The target was a bacterial four helix bundle protein.

Target sequence: MRSHKDLVAWQAARASALAIHRHADRHWSPQRAAAFDQIRRASLSVQLNIAEGYASGVGARCRFHLRVAHGSAVETTELLEFLEDLGGAVIGMIPLSIKVQGLTYMLWKKSRR

Starting nanobody (VHH), numbered sequentially along the chain: EVQLVESGGGLVQAGGSLRLSCAASGSTSDLYVSRWYRQAPGKQRELVASIIGGRITMYVDSVKGRFTISRDNAENTLYLQMNSLKPEDTAVYYCWDRGFWNPDLYYWGQGTQVTVSS

Structure prediction before any mutation:
């Protein structure tokens, strides 16, 4: 049975979200609480919107969800880069977040066909 | 094809305020992430503030509560309101923009000097 879990984009987004959530749990502080809240929401939003887009079938609803997934992926990378500049030791998670951006763009691009 | 031009820098006494502007021109419709950086003489360029989609703002600790980043999407202009300025804020300030669909394309401004005297 095929599902959104067969999508490389979903698998990458889920792996990114898990790594980010584990990091935020281990390294939580009052100084970083707002940034961690934002990045948890952004990273989770990617995988959730990929799943919602898949479930919507071909059409405008799918394209809407995939655009939202891509925007959340862009947001996730920016938050990681900002945290790294603050010394948050998140550099290892940045390459996967960039890959997720590319994969969500490719899904959205395909959904316009 | 995107050009960024900063303005609003100058000499100000400690405790004073300045508002920096960064006007974007050219193919600007894709721009999505904006940042201000600064570079003091002999030091590395450092991030100051970031804004995503005109709504999510982030600041380094040294400027929190004193600086406000904002963006006017209709005018394609990024702002940095700087209050309670200190001598250590003295630097060349640069704006930076990146696109929504093309995140590998990013643009730098030429910089504007801010000098805070005691």

All structures and changes in binding described here came from computation, not measurement.

The first candidate modeled was M58L, in the binder's CDR2, and it appeared to leave binding about the same. Leucine lay against the target's L79 and F82, as methionine had, so one hydrophobic side chain seemed to stand in for another. Nearby, the binder's S50 lost contact with target F82. The starting sequence remained the working design.

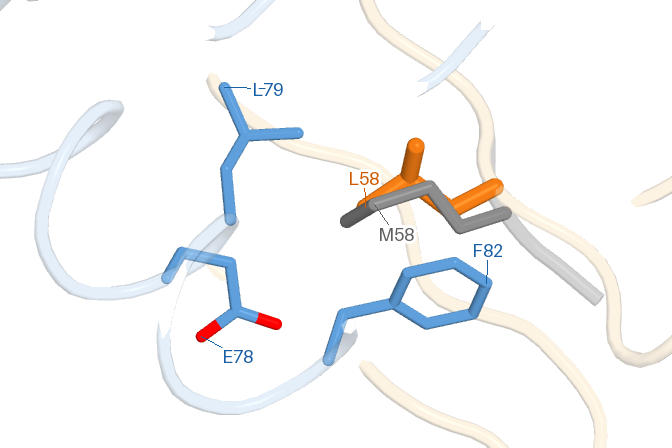
M58L beside target E78, L79 and F82, with the old side chain in gray, the new one in orange and target residues in blue. Dashes in these pictures mark polar contacts in a single prediction; the text counts only contacts that most of the models share.

With R35K in CDR1 and F100M in CDR3 introduced together, the predicted verdict was improvement. Arginine had formed salt bridges with target E78 and E81, whereas lysine bridged only to E78. Methionine kept phenylalanine's packing against target R67 and H70 and the backbone hydrogen bond to H70, but gave up target G71, which the binder's Y32 now touched. The binder's L47 and S50 lost contact with target F82, and S50 also lost its hydrogen bond to target E78. These changes, mostly losses, did not explain the gain, and neither substitution could be credited alone. Both entered the working design.

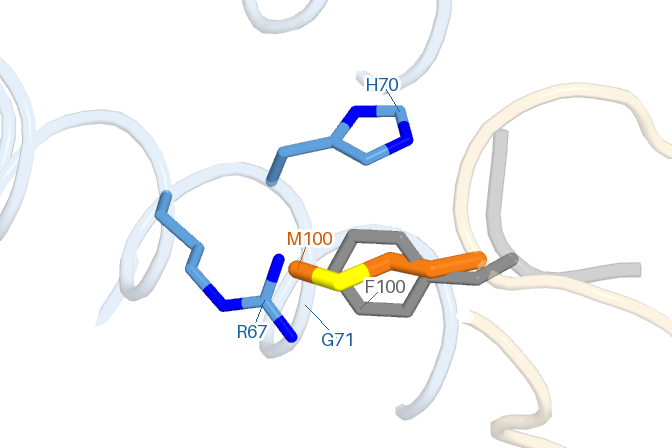
F100M with target R67, H70 and G71.

M58L was then set against this new working design, and the variant was predicted to bind more tightly. Here methionine had touched target E78 as well as L79 and F82, while leucine met only the hydrophobic pair. Its branched shape may have fitted that patch better in this setting, although the earlier neutral result showed that the benefit depended on the rest of the binder. M58L was carried forward.

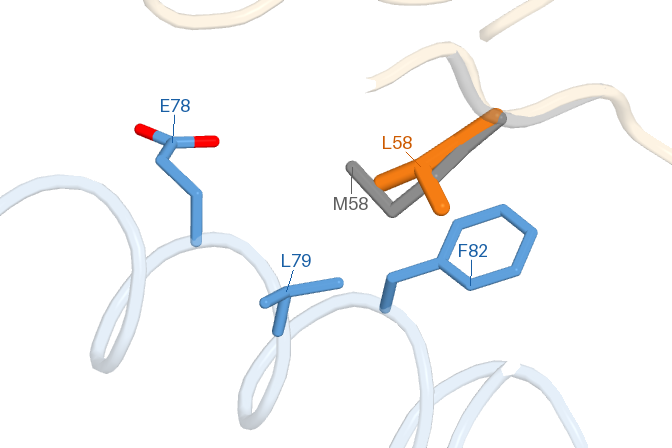
M58L with target E78, L79 and F82.

The pairing of S29K in CDR1 with R98L in CDR3 went down as probably a far worse binder. S29 had made no steady contact, and R98, which bridged to target E81 in the starting design, by now only grazed target V74 and Q101. The candidate could not be placed reliably on the target, and such slight contacts did not explain why. It was dropped.

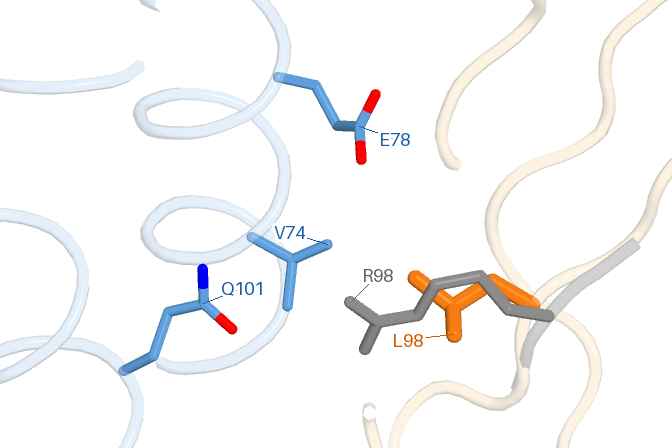
R98L near target V74, E78 and Q101.

Carrying I52G and R55G in CDR2, the binder was expected to be much weaker than the working design. I52 had rested against target E75 and E78, and R55 had formed a salt bridge with E75. No dependable complex emerged with the glycines, which removed both side chains and may also have loosened the loop. Neither was kept.

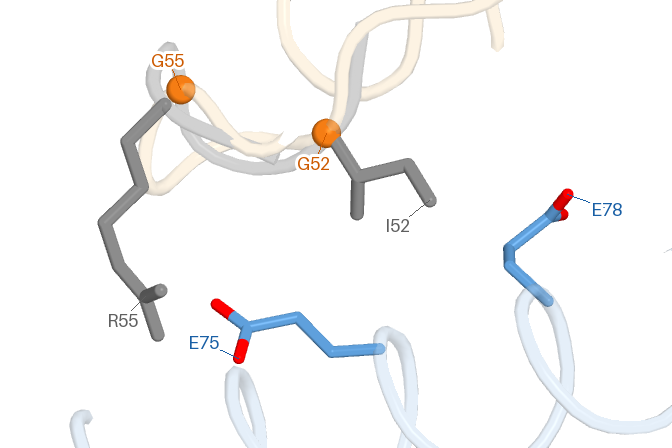
I52G and R55G laid onto the working design's pose, with target E75 and E78.

When Y32N in CDR1 and I52V in CDR2 were introduced, the computed complex was far weaker. Tyrosine had covered target G71 and V74 and hydrogen-bonded to E75, while isoleucine lay against E75 and E78. The shorter replacements may have fallen short of this helix, but their placement was uncertain and their effects could not be separated. The working design stood.

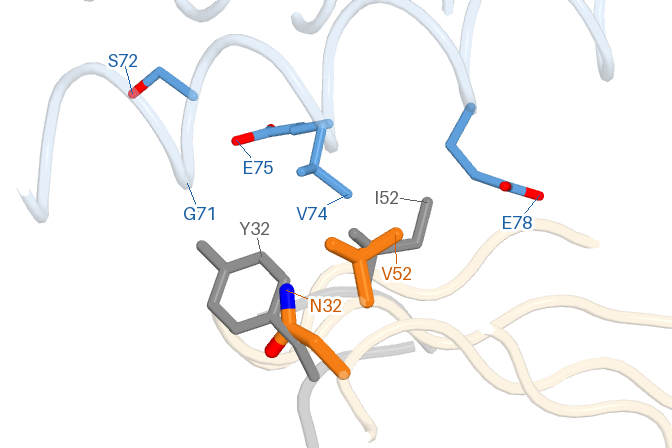
Y32N and I52V with target G71, S72, V74, E75 and E78.

Next to be modeled was W101Y in CDR3, which appeared to impair binding severely. Tryptophan had nestled among the target's R67, H70, Y105 and W108, a largely aromatic group well suited to a broad, flat ring system. Tyrosine gave no trustworthy binding arrangement, perhaps because its smaller ring covered too little of that surface. Tryptophan stayed.

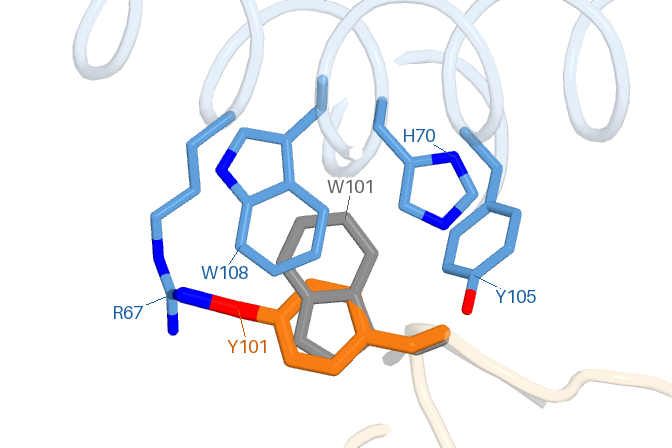
W101Y among target R67, H70, Y105 and W108.

For R98E in CDR3, the predicted verdict was a large impairment. Although arginine had only brushed target V74 and Q101, the candidate had no well-defined position on the target and was discarded. A negative charge near target E78 and E81 could have been repelled. Loss of a helpful positive charge would also fit the earlier candidate containing R98L.

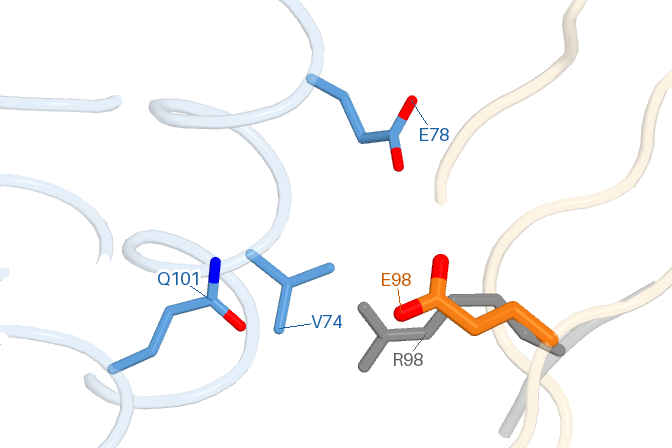
R98E laid onto the working design's pose, with target V74, E78 and Q101.

Compared with the working design, the CDR1 variant V33L was predicted to bind far more weakly. Valine and leucine both sat against target E78, so the contacts did not account for the difference. Possibly the space suited a compact side chain and leucine crowded it. Valine was retained.

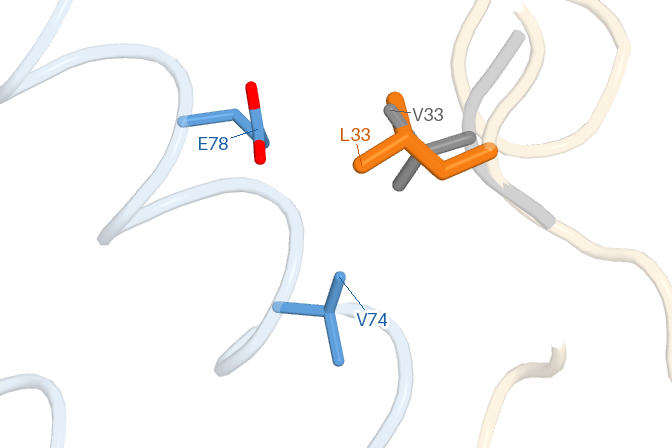
V33L beside target V74 and E78.

The assessment of L58P in CDR2 was that it probably made a much poorer binder. Leucine had covered target L79 and F82, whereas the proline variant yielded no reliable complex. Proline has less reach, restricts the backbone and lacks an amide hydrogen, so it may have disturbed both the packing and the binder's local structure. Leucine stayed.

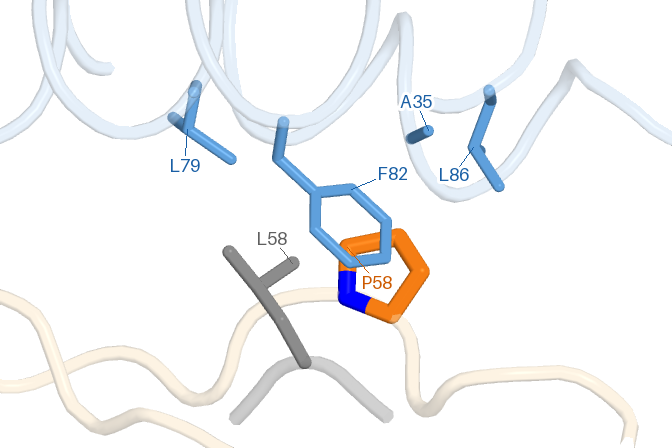
L58P laid onto the working design's pose, with target A35, L79, F82 and L86.

With R55K in CDR2, the binder was expected to be about as strong as the working design. Lysine preserved arginine's salt bridge with target E75, suggesting that a positive charge within reach mattered more than the shape of the group carrying it. With no clear gain, the working design kept arginine.

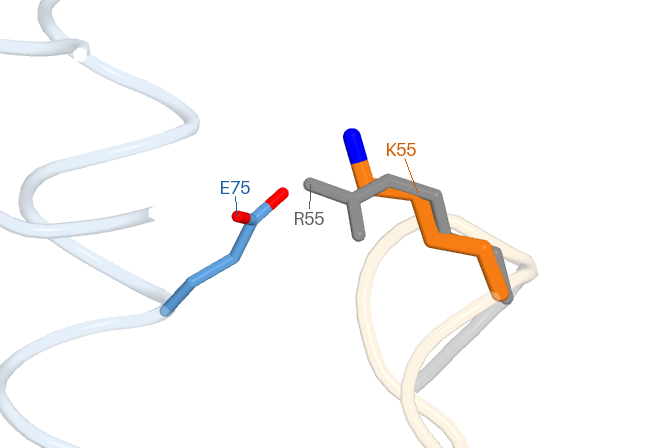
R55K beside target E75.

When Y32W was made in CDR1, the modeled complex was much weaker. Tryptophan still touched target G71 and V74 and added a hydrogen bond to the G71 backbone, but it merely leaned against E75, to which tyrosine had hydrogen-bonded. Losing that bond to a charged partner, or accommodating a bulkier ring, may have outweighed the new contact. The substitution was not adopted.

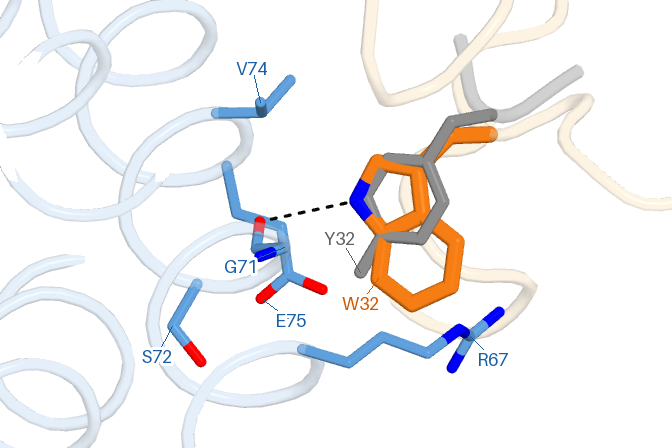
Y32W with target R67, G71, S72, V74 and E75.

Another candidate modeled G53R in CDR2, and it appeared to weaken binding greatly. Glycine had no lasting contact with the target, and the arginine variant could not be positioned with confidence. Contacts offered no explanation, though the loop may have needed glycine's small size or backbone freedom. The working design was unchanged.

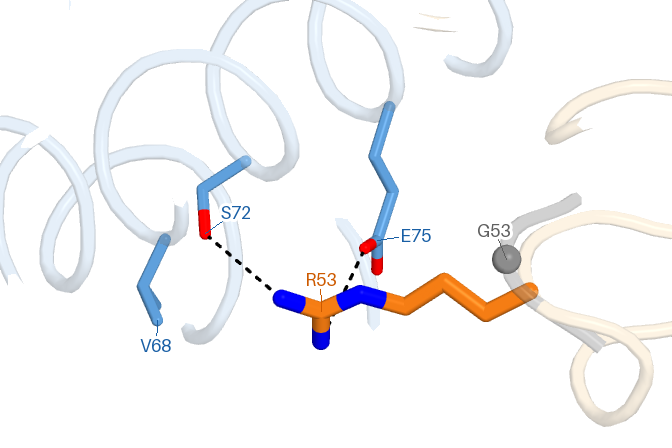
G53R near target V68, S72 and E75.

With W101F introduced in CDR3, the computed verdict was severe impairment. Phenylalanine reached the same target residues as tryptophan: R67, H70, Y105 and W108. The binder even gained a salt bridge from R98 to target E78 and a contact from M100 to target G71. As with tyrosine, the smaller ring probably filled the site less fully, since touching the same residues need not mean burying the same area. The candidate was set aside.

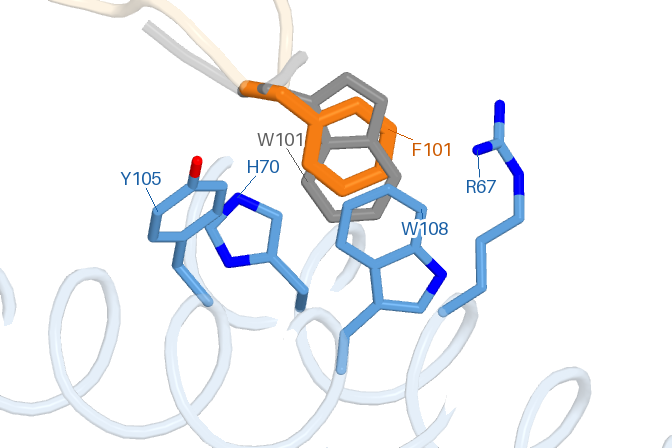
W101F among target R67, H70, Y105 and W108.

Against the working design, the variant with R55F and Y59H in CDR2 was predicted to bind far less tightly. R55 had paired with target E75, while Y59 had only skimmed target F82. No credible bound arrangement was found. Phenylalanine could not have supplied the salt bridge that lysine preserved, a plausible cause, but Y59H may have contributed too. Neither was carried forward.

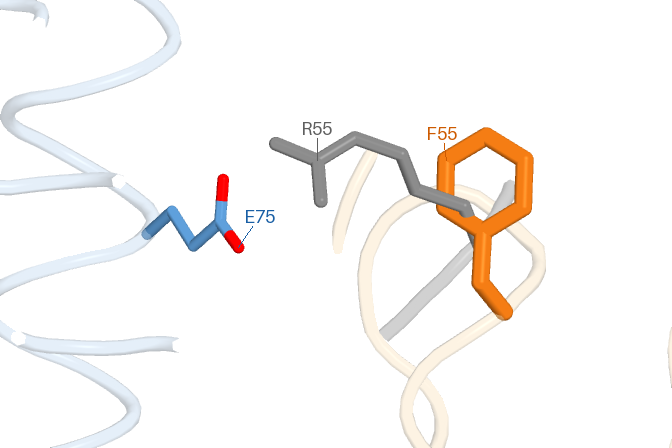
R55F beside target E75.

D30T in CDR1 together with L58K in CDR2 was marked as probably a far worse binder. D30 had made only glancing contact with target R67, whereas L58 had lain on the hydrophobic target residues L79 and F82. Burying lysine's charge there would likely have been costly, although the candidate's placement was unresolved and a role for D30T could not be excluded. Both were left out.

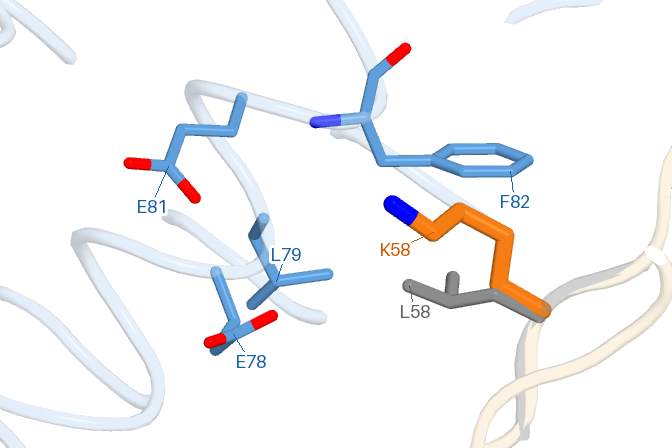
L58K laid onto the working design's pose, with target E78, L79, E81 and F82.

Carrying W101S in CDR3, the binder was expected to be far weaker than the working design. Small, polar serine had little to offer in place of tryptophan's contact with target R67, H70, Y105 and W108, and no convincing complex resulted. This agreed with the apparent need for a large ring, and tryptophan was kept.

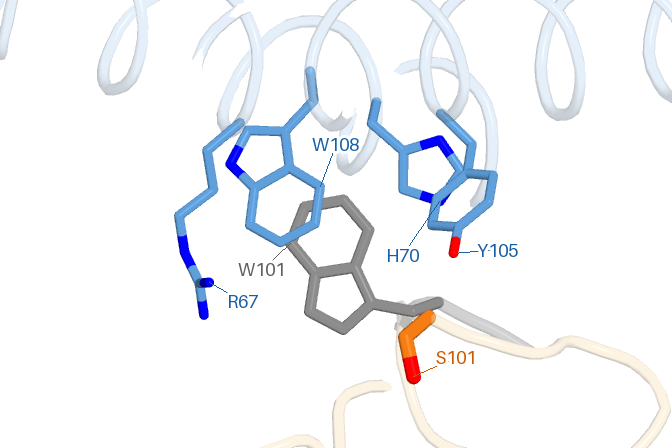
W101S laid onto the working design's pose, with target R67, H70, Y105 and W108.

The best design overall carried R35K, M58L and F100M. It was predicted to bind far better than the starting nanobody, with moderate confidence in its modeled interface.

Final sequence: EVQLVESGGGLVQAGGSLRLSCAASGSTSDLYVSKWYRQAPGKQRELVASIIGGRITLYVDSVKGRFTISRDNAENTLYLQMNSLKPEDTAVYYCWDRGMWNPDLYYWGQGTQVTVSS

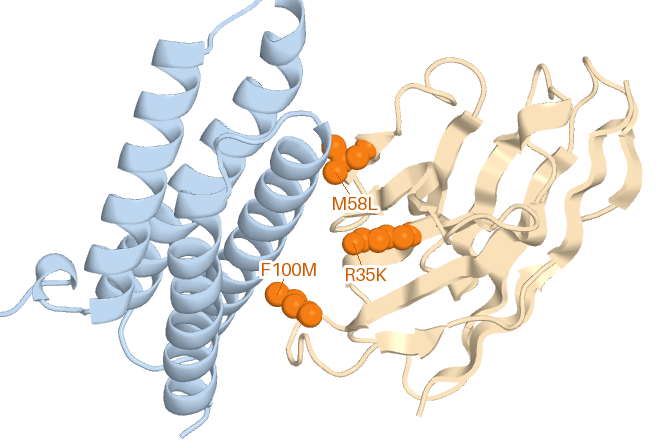
The whole final complex, with the target in pale blue, the binder in pale orange and the side chains that differ from the start as orange spheres.

The predictions favored a binder that matched the target's aromatic, acidic and hydrophobic surfaces. At the aromatic site formed by target H70, Y105 and W108, together with R67, they favored tryptophan at binder position 101 over every replacement tried. Beside it, M100 supplied packing and a backbone hydrogen bond to target H70, though its benefit was seen only in combination with K35.

Along the acidic stretch, the favored design placed K35 opposite target E78 and a positive residue at 55, either arginine or lysine, opposite target E75. Around these salt bridges, the binder's Y32 combined packing with a hydrogen bond to E75, while V33, I52 and the untested I56 lay against the same helix. At target L79 and F82, the predictions favored a hydrophobic side chain at binder position 58, with leucine ahead of methionine once K35 and M100 were present.

The predictions disfavored a smaller side chain at binder position 101, added bulk at 32 or 33, arginine at 53, proline at 58 and glutamate at 98. Shrinking I52, removing the charge at 55 or 98 and placing a charge at 58 also looked unfavorable, though that evidence came from paired substitutions. Even G53 and R98, which had little direct contact with the target in the working design, appeared worth preserving.